Side-chain edits in a minibinder against inositol-1-monophosphatase

The target was inositol-1-monophosphatase from Thermotogota, modelled with this sequence: MEVICEAAVKAGKFALEKLGKIEKIDVKSHFSDVVTDVDYACQKMIVEIIKRKIPDAIFVLEEGKGGKSIPYAEKVFLIDPIDGTLNYSHSLPFFGVSIARLDKGQITEAAVYAPFSNELFYAKKGFGAFLNGKRIYNERQPSLKESLLVTGIPYDQNLFDWTFKSIYEVSKVVQEVRILGSAAVELCYVSCGRLDGYWEIGLKPWDIAAGVLIASESGIQISGIKGDFDLEKGEILASVKSIHEDLKRILGEIV

The starting design was a 63-residue minibinder: DDEEVLREEKVGDDIVSLERDKERNEYIVRINDRVVLHEISGEAKPYAERAFQIIVRLEKEDQ

Folding the sequences together gives this model.
């Protein structure tokens, strides 16, 4: 088992064991401090497991005060210890552990573990994408009206008008637009054919880096909203090929 | 009956509604019979009423 897979599974199983067990903890910030504790524990587990096998690994962490820019180096790991923290804090069983390896700015290896369904998504650049060791490839070619899309709402309120306008316009031409609450798991669902596309703005690199590799290695087309995909811009459109250019045009025209 | 209409506003000949499925804690925004947004996670819960207001505004602009 690859070290990032071991790390993702171990942290995710720990998070699942702690799900719904925070009601007896008194903290000044209420459940956000408690969720932070589980996030930090998962992050620590992941770092320790990877460091044991790769002592010179460099980490870019959601939880922490270190630099948030991605260094141009080998063995850089982007970690989101619980993607879907709001779901997690409400005991809603839709969240995942997301780990991406970057080498000189390229995403080279990825693991996303969804503990509630015991599903490990894995990809290595040029090697394909896998769900629990079985190769996945999304061969769906729906029309726009036959497609099921997913998105999310960024925390930055300055992005709300664009976000809701995008939902309003896309909803006119697709089967339905959903919000599930975990970008990493949503991208994996697109990768294995449960969803047909995903878009979002206002993202951090650790939210999507792993899911992007898993999606691209499973045949999903990846772009930015208006241009090429740039991990640090925090904007993404990921979809099956048959609908990608239409979605990109619709989203790119929203002011 | 398990789906509760929380808000409703007429925009021209259309009715924009915000609904909640209490059993599943899901929120739906509709224009007439068309689902515009079906939120099935806790992430959108704090924004459900704001989503409704923005979608009402956008529907008015489209009229």
């Amino acid at each position: 088992m690859e070290v990032i897979c071991e790390a993702a599974v171990k942290a995710g199983k720990f998070a699942l064991e702690k799900l719904g067990k925070i009601e007896k903890i008194d903290v000044k910030s209420h459940f956000s401090d408690v969720v932070t504790d589980v996030d930090y524990a998962c992050q620590k587990m992941i770092v320790e497991i990877i460091k044991r096998k790769i002592p010179d690994a460099i980490f870019v962490l959601e939880e922490g005060k270190g630099g948030k820019s991605i260094p141009y180096a080998e063995k850089v790991f982007l970690i989101d210890p619980i993607d879907g923290t709001l779901n997690y804090s409400h005991s809603l069983p839709f969240f995942g552990v997301s780990i991406a390896r970057l080498d000189k700015g390229q995403i080279t290896e990825a693991a996303v573990y969804a503990p509630f369904s015991n599903e490990l998504f894995y990809a290595k650049k040029g090697f394909g994408a896998f769900l629990n060791g079985k190769r996945i490839y999304n061969e769906r070619q729906p029309s726009l009206k036959e497609s099921l899309l997913v998105t999310g709402i960024p925390y930055d309120q300055n992005l709300f008008d664009w976000t809701f306008k995008s939902i309003y316009e896309v909803s006119k031409v697709v089967q339905e637009v959903r919000i599930l609450g975990s970008a990493a798991v949503e991208l994996c669902y697109v990768s294995c054919g449960r969803l047909d596309g995903y878009w979002e703005i206002g993202l951090k690199p650790w939210d999507i880096a792993a899911g992007v590799l898993i999606a691209s290695e499973s045949g999903i087309q990846i772009s930015g909203i208006k241009g090429d995909f740039d991990l640090e811009k925090g904007e993404i459109l990921a979809s099956v090929k048959s609908i990608h250019e239409d979605l990109k045009r619709i989203l790119g025209e929203i002011v | 009956d398990d789906e509760e209409v929380l808000r409703e506003e007429k925009v021209g000949d259309d009715i924009v509604s915000l609904e909640r499925d209490k059993e599943r804690n899901e929120y739906i925004v509709r224009i007439n019979d068309r689902v515009v947004l079906h939120e099935i996670s806790g992430e959108a819960k704090p924004y459900a009423e704001r989503a409704f207001q923005i979608i009402v505004r956008l529907e008015k602009e489209d009229q």

The target site included a helical surface running from F160 to K172, a strand from E176 to I179, and nearby residues such as S32, H90, L92 and L180. The starting design could not be placed reliably on the target. All structures and outcomes described here were computed predictions, unverified by experiment.

1. R34Y in the binder's fourth strand, together with G42Q in the following loop, underperformed the starting design in silico. Neither design had a dependable pose, so contacts could not explain the loss.

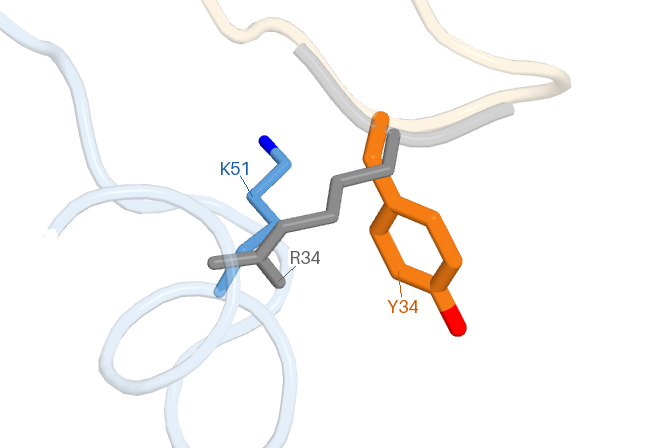
R34Y near target K51, with the old binder laid onto the new pose, the old side chain in gray, the new one in orange and the target in blue. Here and below, any dashes link polar atoms that lie close in one sampled model; the description keeps to bonds found in a majority of the models.

2. E43N, in the same loop, left predicted affinity about unchanged. Exchanging the acid for a neutral amide did not settle the binder's position, and the starting design remained the running best.

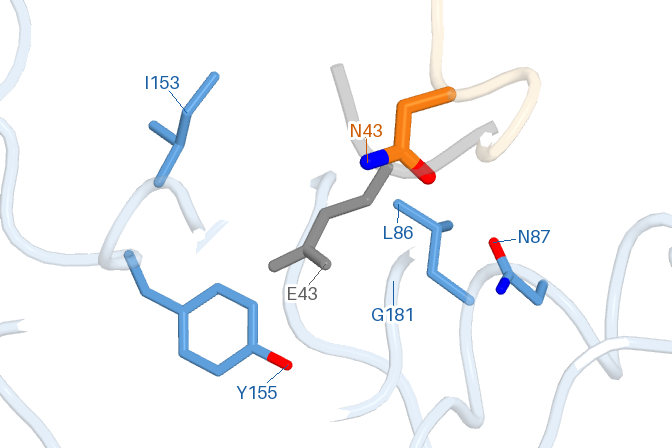
E43N with target L86, N87, I153, Y155 and G181.

3. I54F, in the binder's helix, was predicted to stabilize the complex greatly. The binder now adopted a well-defined pose, with F54 against target F160, D161 and F164. An aromatic ring probably fitted the target's phenylalanines better than the smaller, branched isoleucine. This design became the running best.

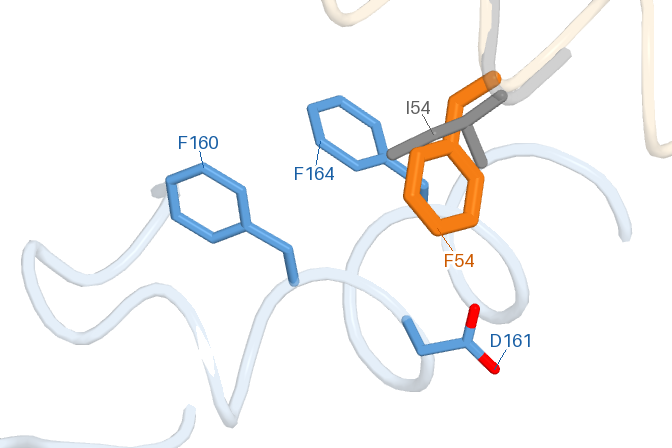
I54F with target F160, D161 and F164.

4. With L37Y in the fourth strand and E59Y in the helix, predicted affinity decreased sharply. Binder L37 had rested against target I167 and I179, and binder E59 had hydrogen-bonded to target Y168, but the variant had no reliable pose. Crowding at 37 or loss of the carboxylate at 59 could have been responsible, and both edits were dropped.

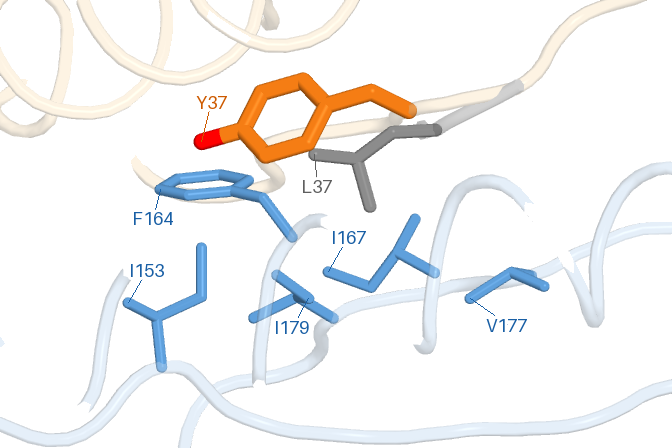
L37Y laid onto the earlier pose, with target I153, F164, I167, V177 and I179.

5. The helix edit Y47I underperformed the running best in silico. The tyrosine had lain against target I153 and F160, whereas isoleucine only grazed target L86 and I153. The shorter side chain apparently lacked the reach to cover this hydrophobic patch, and Y47 stayed.

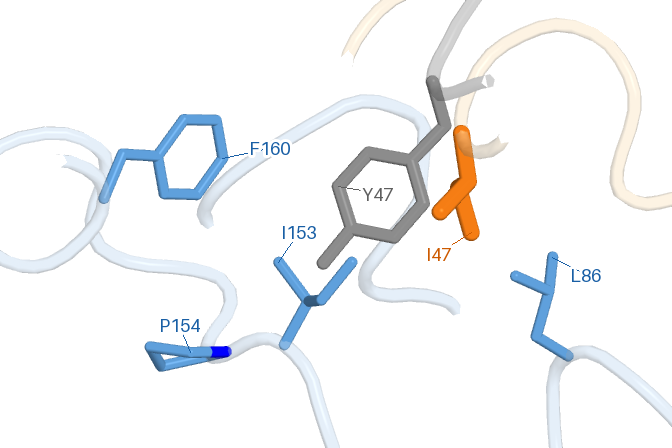
Y47I with target L86, I153, P154 and F160.

6. V36Q, in the fourth strand, was predicted to destabilize the complex severely. Valine had sat against target S171, and with glutamine the binder's placement became uncertain. A compact, strand-favoring residue probably suited this spot better than a long polar one.

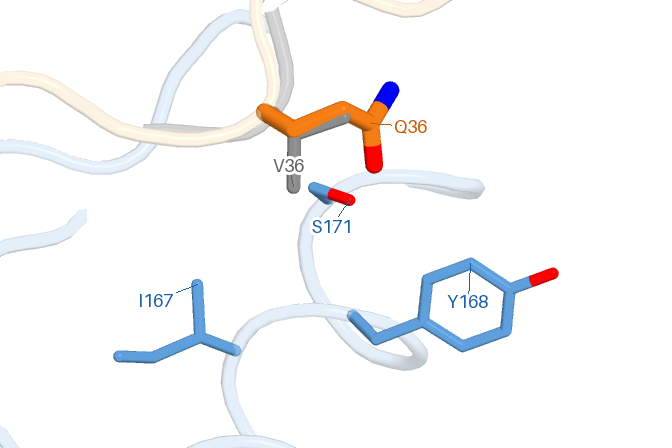
V36Q laid onto the earlier pose, with target I167, Y168 and S171.

7. The neighboring edit V35Q decreased predicted affinity. Valine's packing against target E176 gave way to glancing contact with target S171 and E176, suggesting that the flexible amide gained nothing to offset the loss. The running best kept both valines.

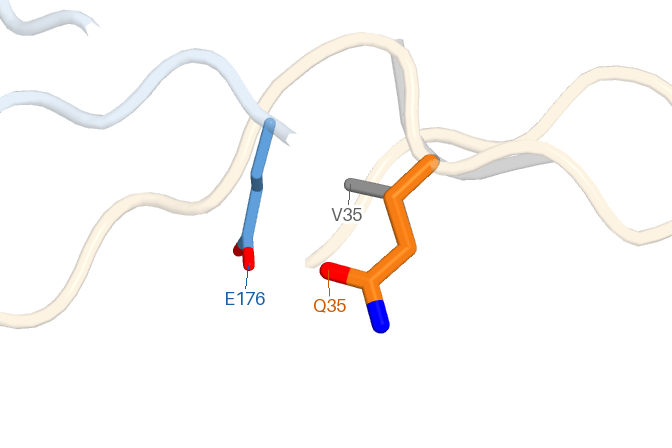
V35Q with target E176.

8. R34T, in the same strand, underperformed by a wide margin in silico. Arginine had lain against target K172, and the threonine variant could not be positioned with confidence. Since arginine and lysine are both positive, the useful feature may have been arginine's reach, which threonine lacks. R34 was retained.

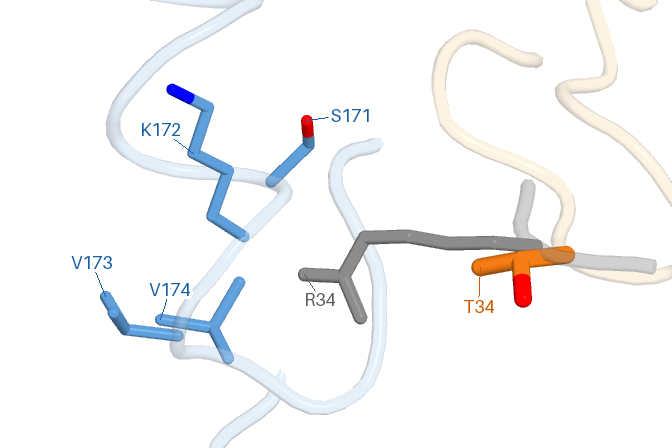
R34T laid onto the earlier pose, with target S171, K172, V173 and V174.

9. L37H in the strand and A51E in the helix were together predicted to destabilize the complex greatly. Binder L37 had contacted target I167 and I179, and binder A51 had contacted target F164; the variant lost its defined pose. Polar groups were probably costly on this hydrophobic surface, although neither edit could be blamed individually. Both were discarded.

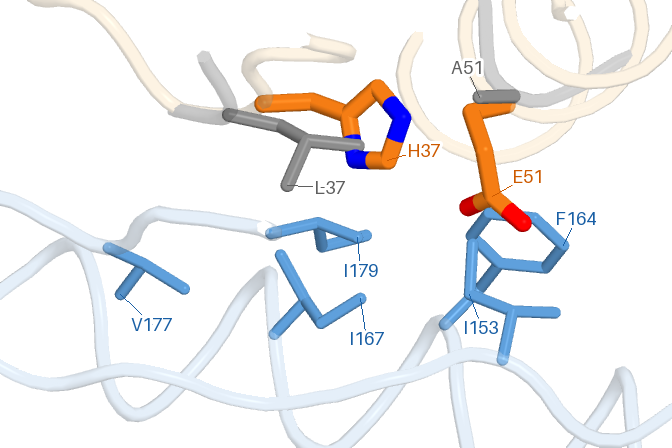
L37H and A51E laid onto the earlier pose, with target I153, F164, I167, V177 and I179.

10. R57Q, in the helix, performed about as well as the running best in silico. Arginine's salt bridge to target D161 disappeared, and glutamine made no lasting contact in its place. The bridge therefore seemed to contribute little, as is common for ion pairs exposed to water. The edit was not carried forward.

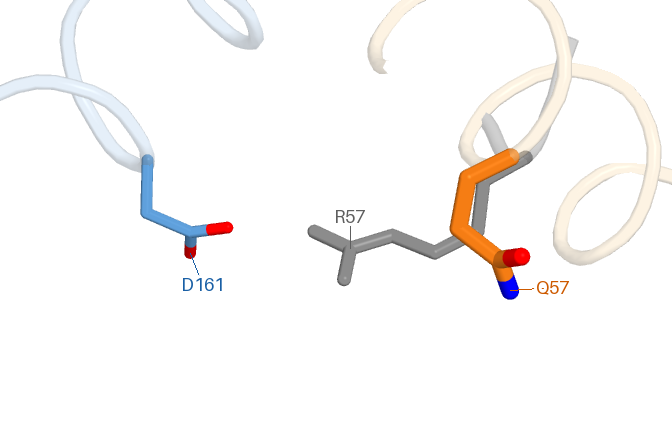
R57Q with target D161.

11. Pairing R34A in the strand with L58V in the helix decreased predicted affinity steeply. Binder R34 had met target K172, and binder L58 had met target K165 and Y168. With both shortened, no dependable pose remained, and the pair was rejected. Trial 8 suggested that losing R34 might have sufficed, leaving the effect of L58V unknown.

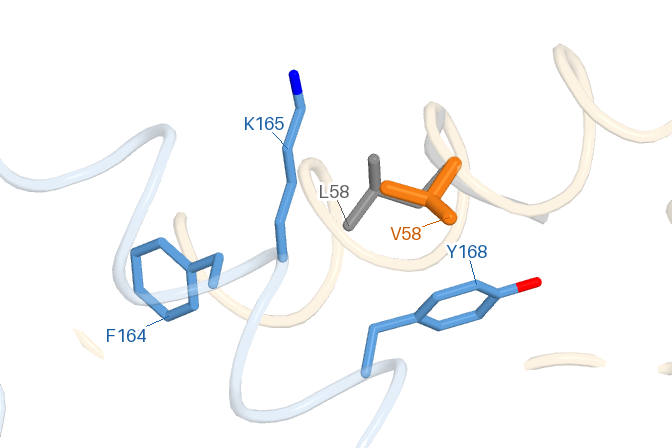
L58V laid onto the earlier pose, with target F164, K165 and Y168.

12. I40F, in the fourth strand, made no appreciable difference to predicted affinity. Phenylalanine preserved the backbone hydrogen bond to target I179 and the packing against target L180, and also reached target R178, while binder Y47 gained contact with target S32. The position seemed to tolerate the ring without profiting from it, and I40 stayed.

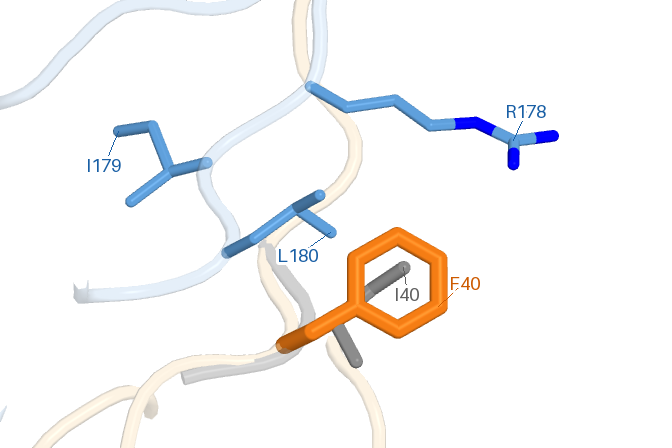
I40F with target R178, I179 and L180.

13. H38R, also in that strand, far outperformed the running best in silico. Histidine had packed against target R178 and hydrogen-bonded to it. Arginine gave up that bond, but kept the packing and the backbone hydrogen bonds to target V177 and I179, and added packing and a salt bridge with target E176. Binder L37 also gained contact with target V177, and binder Y47 with target S32. These gains probably outweighed repulsion from the nearby target R178. The edit joined I54F in the running best.

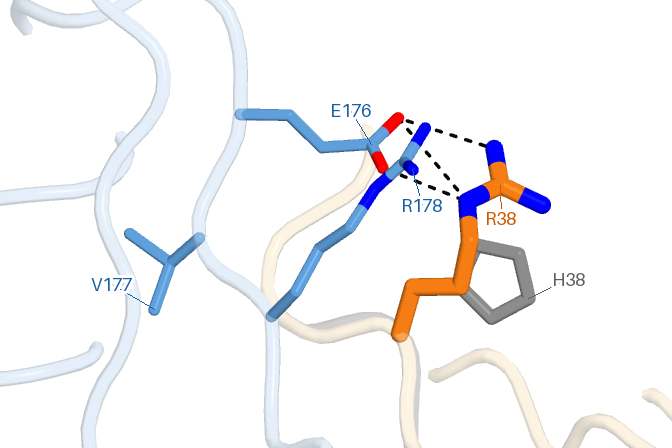
H38R with target E176, V177 and R178.

14. I40M in the strand, combined with D62I near the end of the helix, was predicted to destabilize the complex strongly. Binder I40 had engaged target I179 and L180, while binder D62 had formed a salt bridge with target K172 and both packed against and hydrogen-bonded to target Y168. The variant had no trustworthy pose and was set aside. Isoleucine's inability to make those polar bonds was a plausible cause, but methionine could also have contributed.

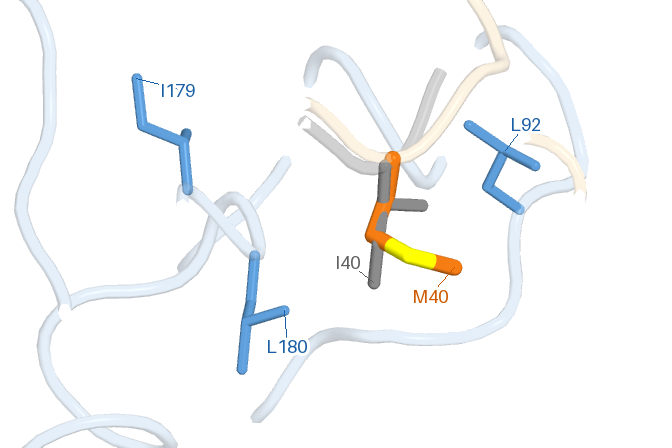
I40M laid onto the earlier pose, with target L92, I179 and L180.

15. With N25S in the third strand and E59R in the helix, predicted affinity decreased. Position 25 only brushed target L92 before and after. At 59, the hydrogen bond to target Y168 became simple packing, which may explain the loss, although the edits were not separated. Binder R34 gained a hydrogen bond to the backbone of target S171, apparently too little to compensate. Neither edit was kept.

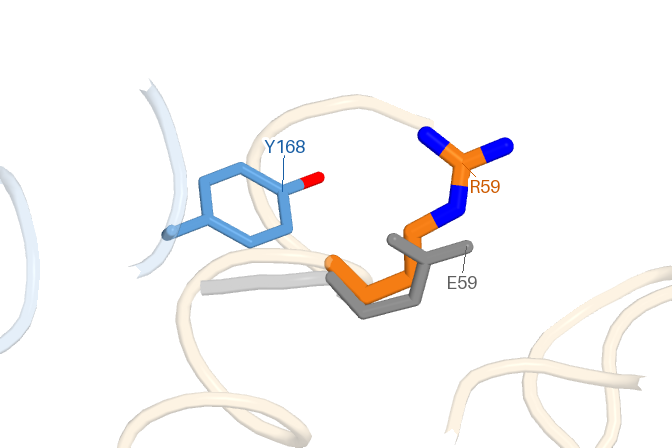
E59R with target Y168.

16. The loop edits G42P and E43D together outperformed the running best in silico. Glycine had scarcely reached target L92, whereas proline nestled against target H90 and L92. Neither acid at 43 held a steady contact. Proline's added surface and rigidity were the likelier explanation, though it was never tested alone. Both edits were carried forward.

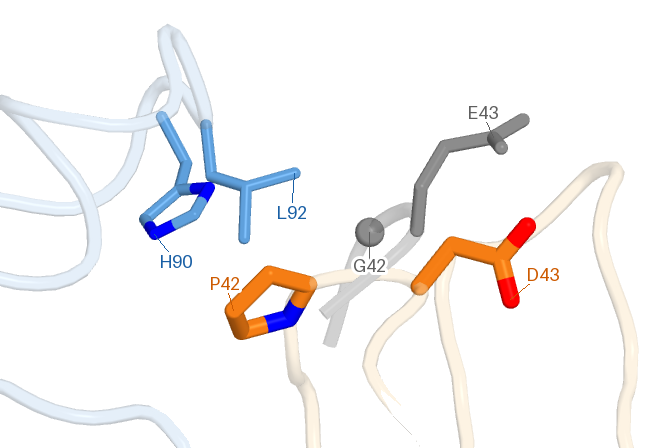
G42P and E43D with target H90 and L92.

17. S41T in the loop and E59L in the helix decreased predicted affinity greatly. Threonine, like serine, only skimmed target L92, and leucine lay against target Y168 without glutamate's hydrogen bond. Elsewhere, binder N25 lost its packing with target L92, and target Y168 lost both the packing of binder I55 and the hydrogen bond from binder D62. Either edit could have loosened the interface, and the pair was dropped.

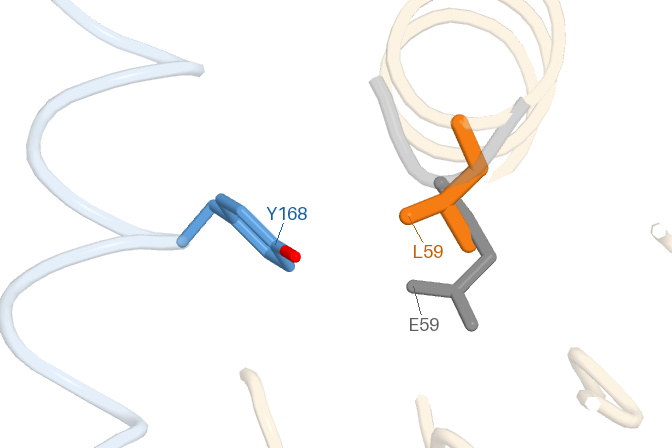
E59L with target Y168.

18. S41T alone underperformed heavily in silico. Contact with target L92 remained marginal, so the contacts did not explain the result; perhaps the branched side chain strained the loop. This edit could have accounted for the loss in trial 17, which left the cost of E59L unresolved.

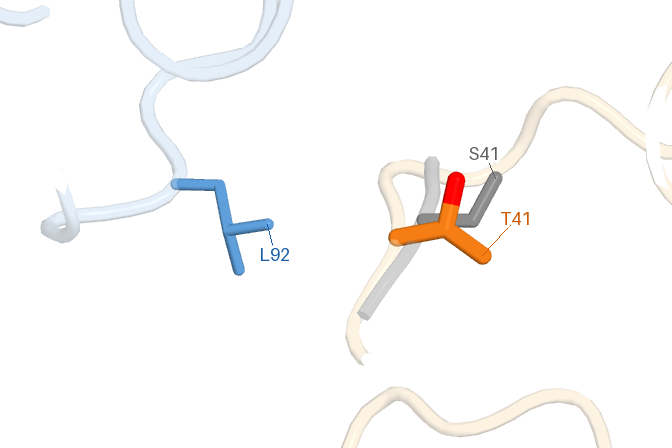
S41T with target L92.

The best design overall came from trial 16 and carried H38R, G42P, E43D and I54F. It far outperformed the starting design in silico, and its interface was predicted with confidence.

Its sequence was: DDEEVLREEKVGDDIVSLERDKERNEYIVRINDRVVLREISPDAKPYAERAFQFIVRLEKEDQ

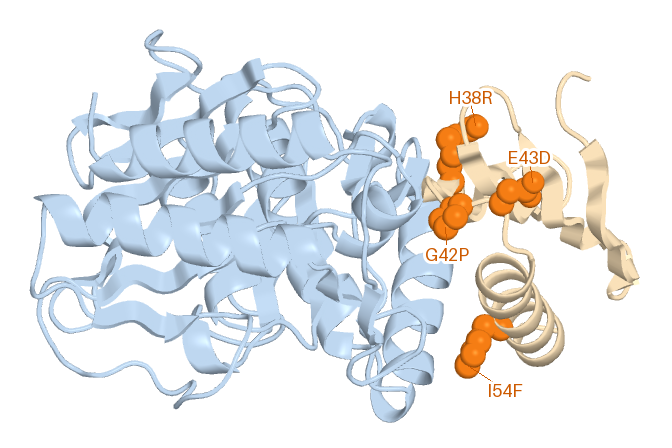
The whole final complex, with the target in pale blue, the binder in pale orange and side chains that differ from the start as orange spheres.

Overall, the predictions favored a binder that laid a helix against the target's aromatic helical surface and paired a strand with the target's strand. On the binder's helix, they favored an aromatic ring at 54 beside target F160 and F164, and tyrosine over isoleucine at 47. A small A51, a hydrophobic L58 and the acids E59 and D62 near target Y168 completed that face, although these were only tested in paired edits. The salt bridge from binder R57 appeared dispensable.

On the binder's strand, the predictions favored arginine at 38 to reach target E176, arginine at 34, and valines at 35 and 36. Isoleucine and phenylalanine served about equally at 40. Paired edits also pointed to leucine at 37 and proline in the loop at 42. The changes to avoid were glutamine at 35 or 36, threonine at 34 or 41 and, less certainly, bulky or polar groups at 37 and 51 or removal of the acids facing target Y168.